Scientist: A phenylalanine stands out among the loops at this site on bacterial Cu-Zn superoxide dismutase.

The target is: MRKIILSSLLVASFSLGANLEIFDPKAQDEYLIINMEILDKNANKNAGEVVAIQTPYGVAFYPNLQGLESGIHGFHIHENADCGATDKGLGMKAGGHWDPEKTDAHSSPWDDKGHKGDLPPLYVEKDGKANNPVLAPKIKTLDELKNHALMIHFGGDNHSDHPTVLGGGGARMACGVIK

The starting 75-residue minibinder is: MKKEDIERMVRNLKIMKERGHTPEDMLEYALEQFKDAKDLEKFLKSFKSRKEAEDFIHDAPSDKIEKFLKEKFAR

Predicted structure:
């Protein structure tokens, strides 16, 4: 009787553990994995990944990143699927923020007046980890992301072209090609 | 600016230089750290040109950049 009770408790514990499961974006029927690298003149460093899923409210981005600088960072989809450098700087082969509607403006991720690629900013904790998801309501499907780049900037994002253009994100800290 | 924000800004500038970011990119990062328009104007007026600001932000030792920022902007 004691062995049977203990075995039942172990089975119940395993079942109860499933009820305490944290949301996993990779458990969805469809998702994209975006491998992110910290940009460096010598050799890029793996920063982890961002998982994108489609929701009724737009595409949601689930970061699992490390080795980043702490703070709030500009987080954008860029035009070209190329994280390479140019003579203008690291990550500059990605081009500008993805703007298929040709708004020619940086704005809030909830505003059709700005780039479709403008996402809510990424929060990076003091230990260099980023695990807080963001939702991009202007991006409806995962297929729209393909053949672009996901960019994390050193600066933040004030959802405006003032006082500095493009929300003030500036220099490109980390980049991932979206295939 | 808070002292902690200045210290983070200086650390990031050092990292950006080490990783090979340009003086232009480093200055752009520095300008974005000023959330108050009066502080931004005061920072810009500390230099006679954009080039001088770029050279200071990129080339000066981190402790000189930190001292400059703390003396003028710490609250």
């Amino acid at each position: 009787m004691r062995k049977i009770i203990l075995s039942s408790l172990l089975v119940a514990s395993f079942s109860l553990g499933a009820n305490l499961e944290i949301f996993d974006p990779k458990a969805q029927d469809e998702y994209l994995i975006i491998n992110m690298e910290i940009l460096d003149k010598n050799a890029n460093k793996n920063a982890g990944e961002v998982v994108a899923i489609q929701t009724p409210y737009g595409v949601a981005f689930y970061p699992n990143l490390q080795g980043l600088e702490s703070g709030i960072h500009g987080f954008h989809i860029h035009e070209n699927a190329d994280c390479g450098a140019t003579d203008k700087g690291l990550g500059m082969k990605a081009g500008g923020h993805w703007d298929p509607e040709k708004t020619d403006a940086h704005s809030s991720p909830w505003d059709d007046k700005g780039h479709k690629g403008d996402l809510p900013p990424l929060y990076v904790e003091k230990d260099g980890k980023a695990n807080n998801p963001v939702l991009a309501p202007k991006i409806k499907t995962l297929d729209e992301l393909k053949n672009h780049a996901l960019m994390i900037h050193f600066g933040g994002d004030n959802h405006s072209d003032h006082p500095t253009v493009l929300g003030g994100g500036g220099a490109r800290m980390a980049c991932g090609v979206i295939k | 600016m808070k002292k902690e924000d200045i210290e983070r800004m200086v650390r990031n500038l050092k990292i950006m230089k080490e990783r090979g970011h340009t003086p232009e990119d480093m200055l752009e990062y520095a300008l974005e750290q000023f959330k108050d328009a009066k502080d931004l104007e005061k920072f810009l007026k500390s230099f006679k040109s954009r080039k001088e600001a770029e050279d200071f932000i990129h080339d000066a030792p981190s402790d000189k950049i930190e001292k400059f920022l703390k003396e003028k902007f710490a609250r």

Colleague: That is target Phe154. The complexes we discuss are modelled and their binding outcomes predicted, not measured. Each mutant alters the running best binder and is compared with it.

Scientist: Binder loop residue His21 touches target Leu90, Phe154 and Ala171. Is His21Trp stronger or weaker?

Colleague: Far weaker, by prediction. No reliable binding arrangement emerges, perhaps because the double ring is too large here.

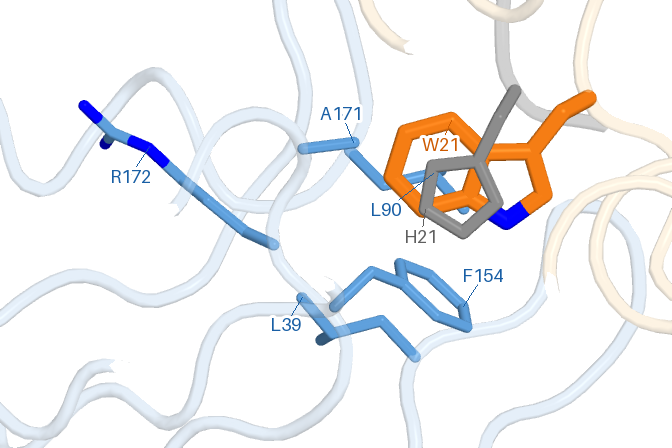
His21Trp is shown by target Leu90 and Phe154, with the old side chain gray, the new orange and target residues blue. In every panel, a dashed line is a polar contact in that particular model; the text counts only contacts that most of the models share.

Scientist: Glu32, in the binder's second helix, rests against target Gly168. Does Glu32Gln damage the interface?

Colleague: No, predicted binding holds. Glutamine adds contact with target Thr164 and a hydrogen bond to Gly168's backbone, without evident benefit.

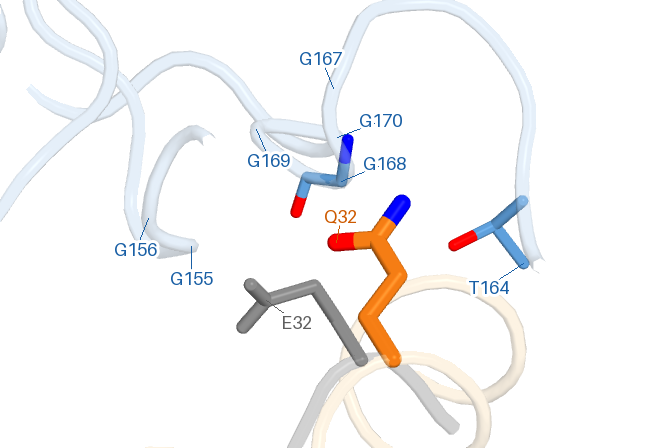
Glu32Gln is shown with target Thr164 and Gly168.

Scientist: Arg19, in the binder's first helix, touches target Ile38 and Asp40 and forms a salt bridge with Glu69. How does Arg19Ser affect binding?

Colleague: Negatively, in the model. Only the backbone hydrogen bond to target Lys41 survives, suggesting that arginine's reach and charge matter.

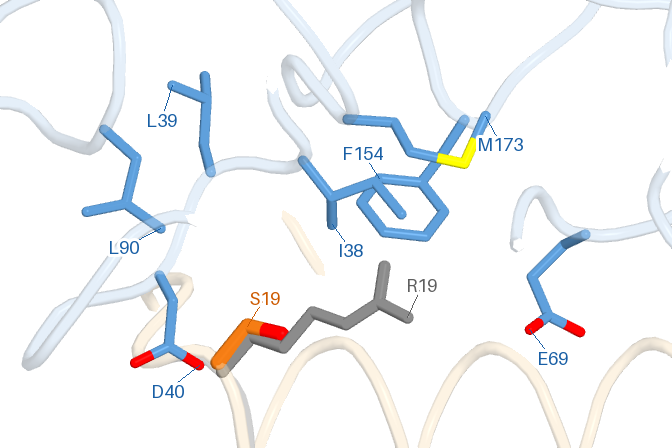
Arg19Ser is shown with target Ile38, Asp40 and Glu69.

Scientist: Met16, in the same helix, lies against target Phe154. Stronger or weaker with Met16Gln?

Colleague: Predicted stronger, making this the running best. Glutamine keeps Phe154 and adds target Ala171, while binder Leu31 and Glu32 reach target Thr164 and Gly156, respectively. The binder may sit more snugly.

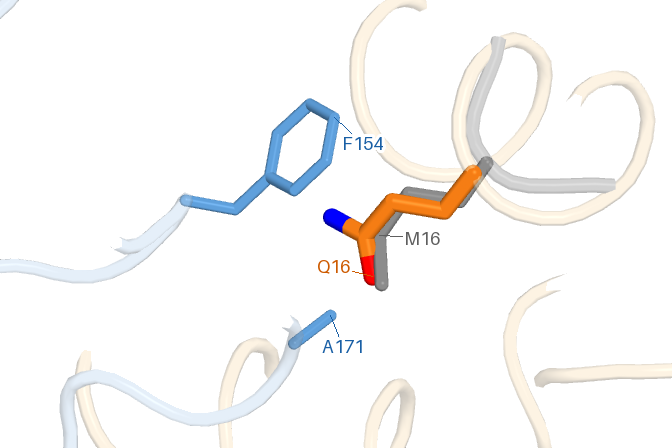
Met16Gln is shown with target Phe154 and Ala171.

Scientist: Binder Asp25, in the second helix, touches target Ala171. Does Asp25Arg hurt?

Colleague: Yes, predicted binding suffers badly, with no dependable placement. A long, positive side chain may crowd the loop or repel nearby target Arg172.

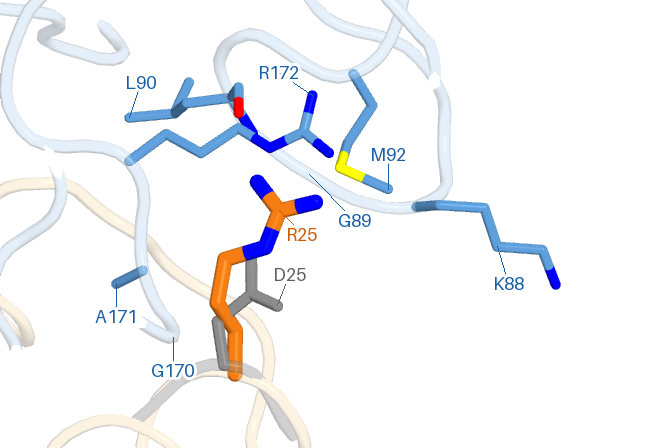
Asp25Arg is overlaid on the earlier design's pose, by target Ala171 and Arg172.

Scientist: Binder Gln16 now meets target Phe154 and Ala171. How does Gln16Trp affect binding?

Colleague: Very negatively, the model says. Tryptophan keeps only Phe154, and binder Ile15, Tyr29 and Leu31 lose target Phe154, Gly155 and Thr164, respectively. Its bulk probably pushes its neighbours away.

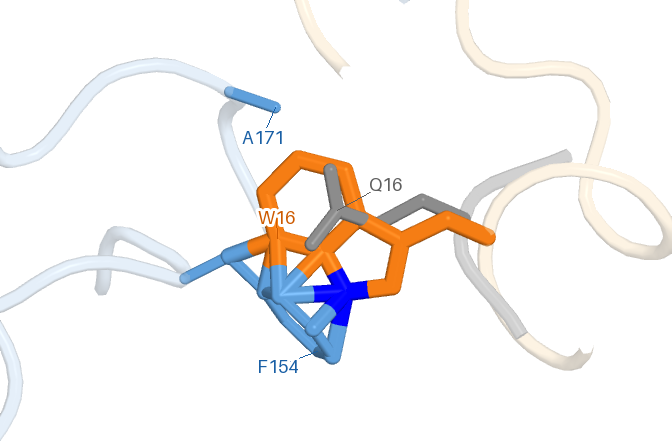
Gln16Trp is shown with target Phe154 and Ala171.

Scientist: Leu40, in the binder's third helix, touches target Pro163. Is Leu40Phe stronger or weaker?

Colleague: Neither; they are predicted about equal. The ring keeps Pro163 and reaches target Thr164, so there seems to be spare room.

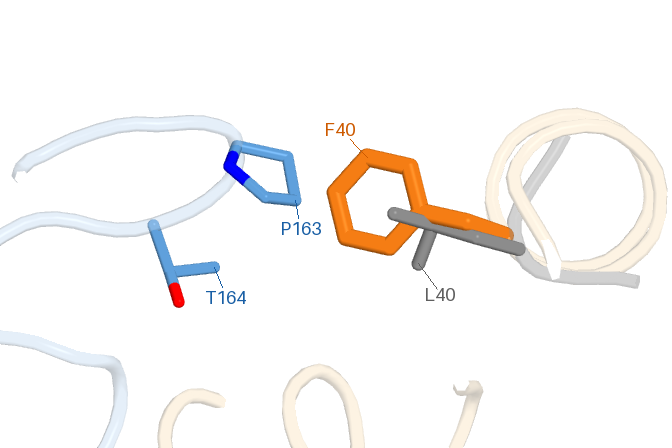
Leu40Phe is shown with target Pro163 and Thr164.

Scientist: Binder loop residue Thr22 grazes target Lys88 and Gly89. Is Thr22Ser harmful?

Colleague: No, binding is expected to hold. Serine hydrogen-bonds to Lys88's backbone, which may merely replace a bond to water.

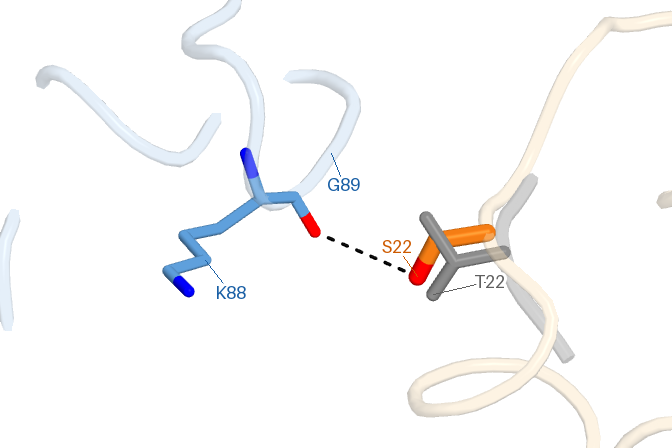
Thr22Ser is shown with target Lys88 and Gly89.

Scientist: Binder Ile15, in the first helix, sits against target Glu69 and Phe154. What does Ile15Tyr do to binding?

Colleague: It weakens predicted binding sharply, leaving no convincing complex. Tyrosine probably cannot fit where the compact isoleucine does.

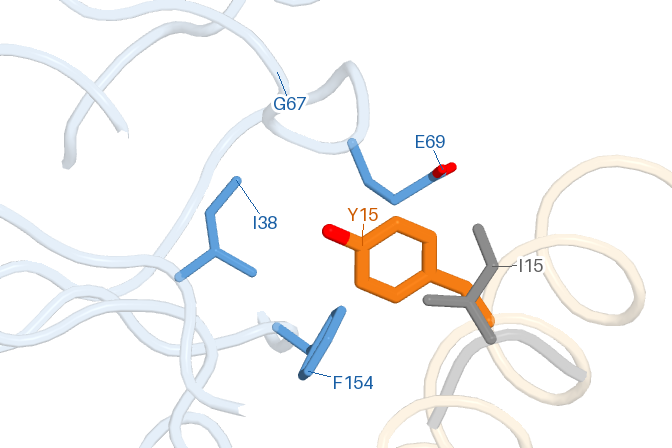
Ile15Tyr is shown with target Glu69 and Phe154.

Scientist: Binder Glu32 currently touches target Gly156 and Gly168, hydrogen-bonding to Gly156's backbone. Stronger or weaker with Glu32Asp?

Colleague: About equal, as modelled. Aspartate loses the packing against Gly156 but keeps the hydrogen bond and Gly168, so the extra length seems dispensable.

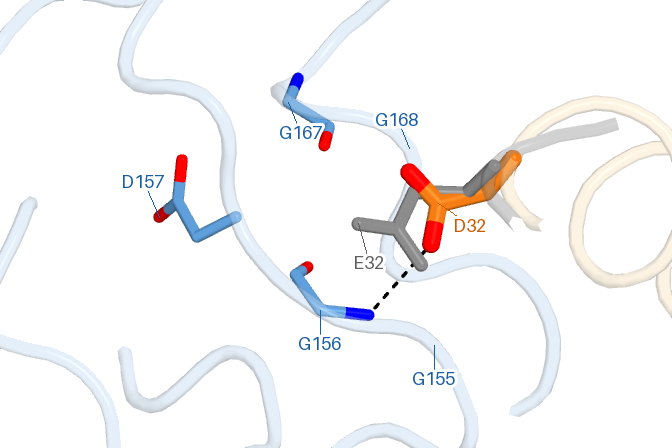
Glu32Asp is shown with target Gly156 and Gly168.

Scientist: Consider Gly20Glu+His21Asp+Leu40Val. Binder loop residue Gly20 brushes target Lys41 and Leu90, His21 meets target Leu90, Phe154, Ala171 and Arg172, and Leu40 meets target Pro163. Does the interface suffer?

Colleague: Yes, severely in the prediction. Glu20 forms a salt bridge with target Lys41 and Val40 keeps Pro163, but Asp21 retains only Ala171. Despite some gains elsewhere, binder Arg19 loses target Ile38, Asp40 and Lys41. Removing the ring is a plausible cause, though it isn't isolated.

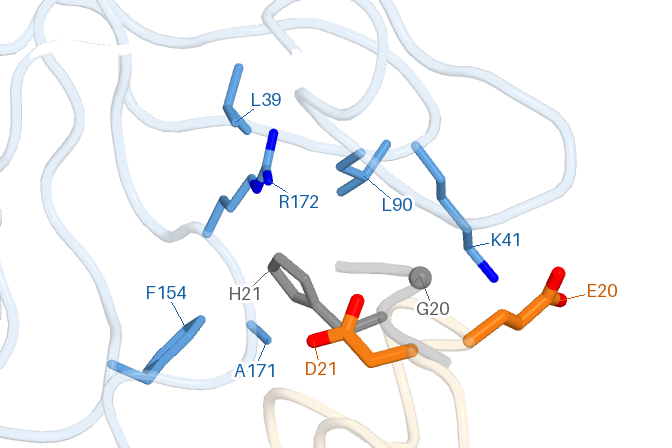
His21Asp and Gly20Glu are shown with target Lys41, Leu90 and Phe154.

Scientist: Binder Asn12, in the first helix, touches target Glu69, Arg19 holds target Ile38, Asp40, Lys41 and Glu69, and Asp25 meets target Ala171. How does Asn12Met+Arg19Asn+Asp25Trp affect binding?

Colleague: Very negatively, by prediction, and the binder finds no trustworthy position. Earlier mutants cast suspicion on positions 19 and 25, but the blame can't be divided.

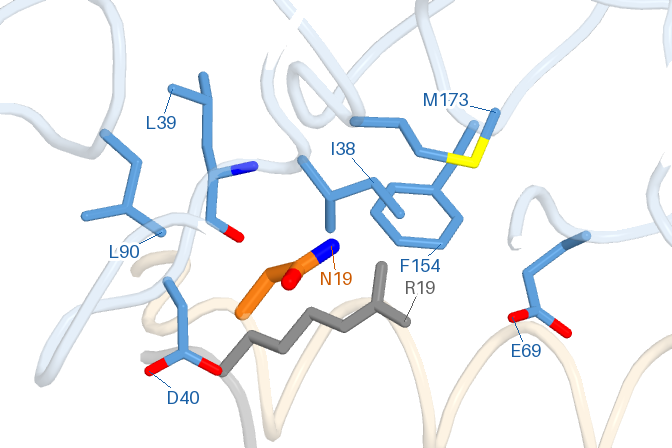
Arg19Asn is overlaid on the earlier design's pose, by target Ile38, Asp40 and Glu69.

Scientist: Take His21Tyr+Leu40Ile+Ala74Lys. Binder His21 still meets target Leu90, Phe154, Ala171 and Arg172, Leu40 meets target Pro163, and binder loop residue Ala74 has no lasting contact. Stronger or weaker?

Colleague: Predicted stronger, so all three enter the running best. Tyr21 keeps histidine's contacts and hydrogen-bonds to Arg172's backbone, Ile40 keeps Pro163, and Lys74 has no regular partner. Nearby, binder Asn12 shifts from target Glu69 to Phe154. No single mutation can take the credit.

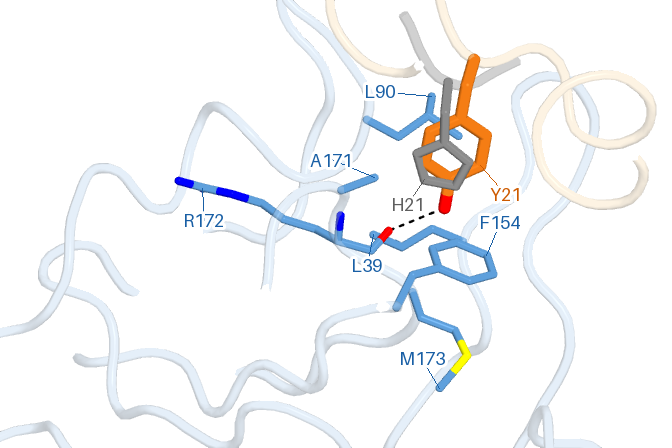
His21Tyr is shown with target Leu90, Phe154 and Arg172.

Scientist: Binder Glu32 now touches target Thr164 and Gly168 and hydrogen-bonds to Gly170's backbone. Does Glu32Gly damage the interface?

Colleague: No, it is predicted to help, and becomes the running best. Glycine only grazes Thr164 and Gly168, binder Tyr29 trades target Ala171 for Gly155, and binder Gln33 loses a hydrogen bond to Gly168. These contacts don't explain the gain.

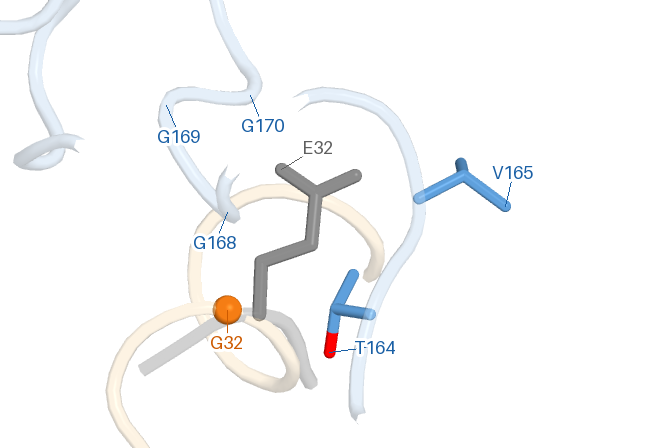
Glu32Gly is shown with target Thr164 and Gly168.

Scientist: Binder Tyr21 lies against target Leu90, Phe154 and Ala171 and bonds to Arg172's backbone. How does the reversal Tyr21His affect binding?

Colleague: It doesn't much, in the model. Histidine keeps the packing without the hydrogen bond, suggesting that a fitting ring matters more. Tyr21 stays.

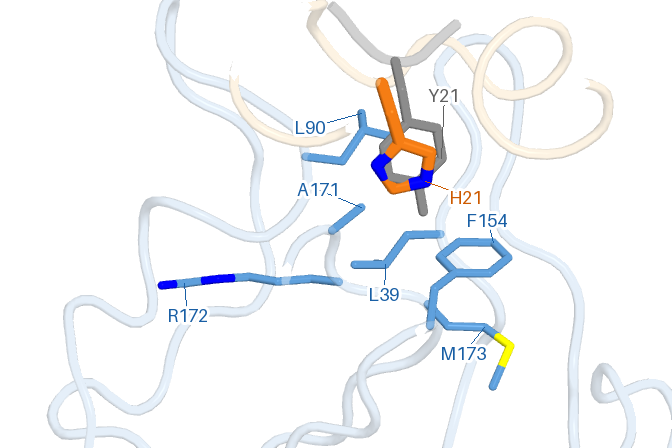
Tyr21His is shown with target Leu90, Phe154 and Arg172.

Scientist: Binder Gln16 touches target Phe154, while Leu31 in the binder's second helix and Asp36 in its loop skim target Thr164 and Pro163, respectively. Is Gln16Ile+Leu31Ser+Asp36Lys stronger or weaker?

Colleague: Much weaker, as predicted. Ile16 adds target Ala171, Ser31's backbone hydrogen-bonds to Thr164, and Lys36 still skims Pro163, but binder Asp25 loses Ala171. Branched isoleucine might displace Asp25, though the cause remains unclear.

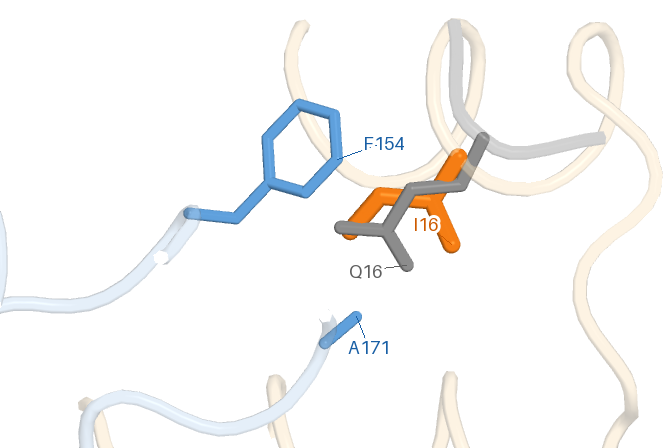
Gln16Ile is shown with target Phe154 and Ala171.

Scientist: Binder Ile40 rests on target Pro163. Does Ile40Leu do any harm?

Colleague: No, computed binding holds. Leucine makes the same contact, so either hydrophobic shape seems adequate. Ile40 stays.

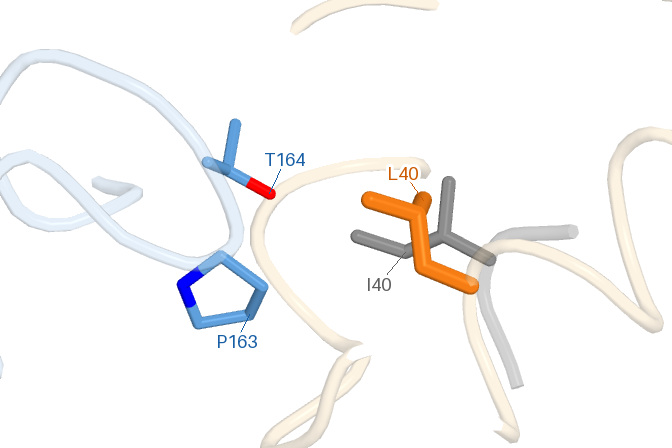
Ile40Leu is shown with target Pro163 and Thr164.

Scientist: Binder Asn12 touches target Phe154. How is binding affected by Asn12Leu?

Colleague: Hardly at all, by prediction. Leucine touches target Glu69 too, and binder Arg8 hydrogen-bonds to target Ser70's backbone. The extra contacts apparently add little, and Asn12 stays.

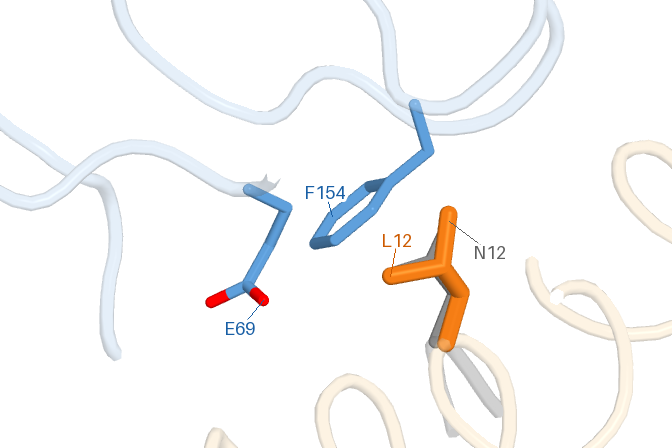
Asn12Leu is shown with target Glu69 and Phe154.

Scientist: Which design ranks highest overall?

Colleague: Met16Gln+His21Tyr+Glu32Gly+Leu40Ile+Ala74Lys, predicted to bind far better than the start, with a confidently modelled interface.

Its sequence is: MKKEDIERMVRNLKIQKERGYTPEDMLEYALGQFKDAKDIEKFLKSFKSRKEAEDFIHDAPSDKIEKFLKEKFKR

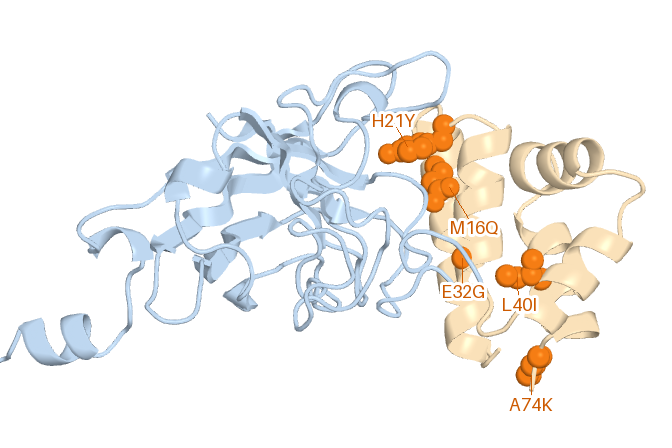
The final complex shows the target pale blue, the binder pale orange and side chains that differ from the start as orange spheres.

Scientist: So what does this target want from a binder?

Colleague: The predictions favor surrounding target Phe154 with binder Asn12, Ile15, Gln16, Tyr21 and Tyr29. That means a compact hydrophobic side chain at 15, glutamine at 16 and a single ring, tyrosine or histidine, at 21. They also favor long, positive Arg19 facing target Glu69, and small, acidic Asp25 beside target Ala171.

Glycine is preferred at binder position 32, beside the target's glycine-rich loop. Position 40 accepts leucine, isoleucine or phenylalanine against target Pro163, and 12 accepts asparagine or leucine. The predictions argue against tyrosine at 15, tryptophan at 16 or 21, shortening Arg19, and arginine at 25.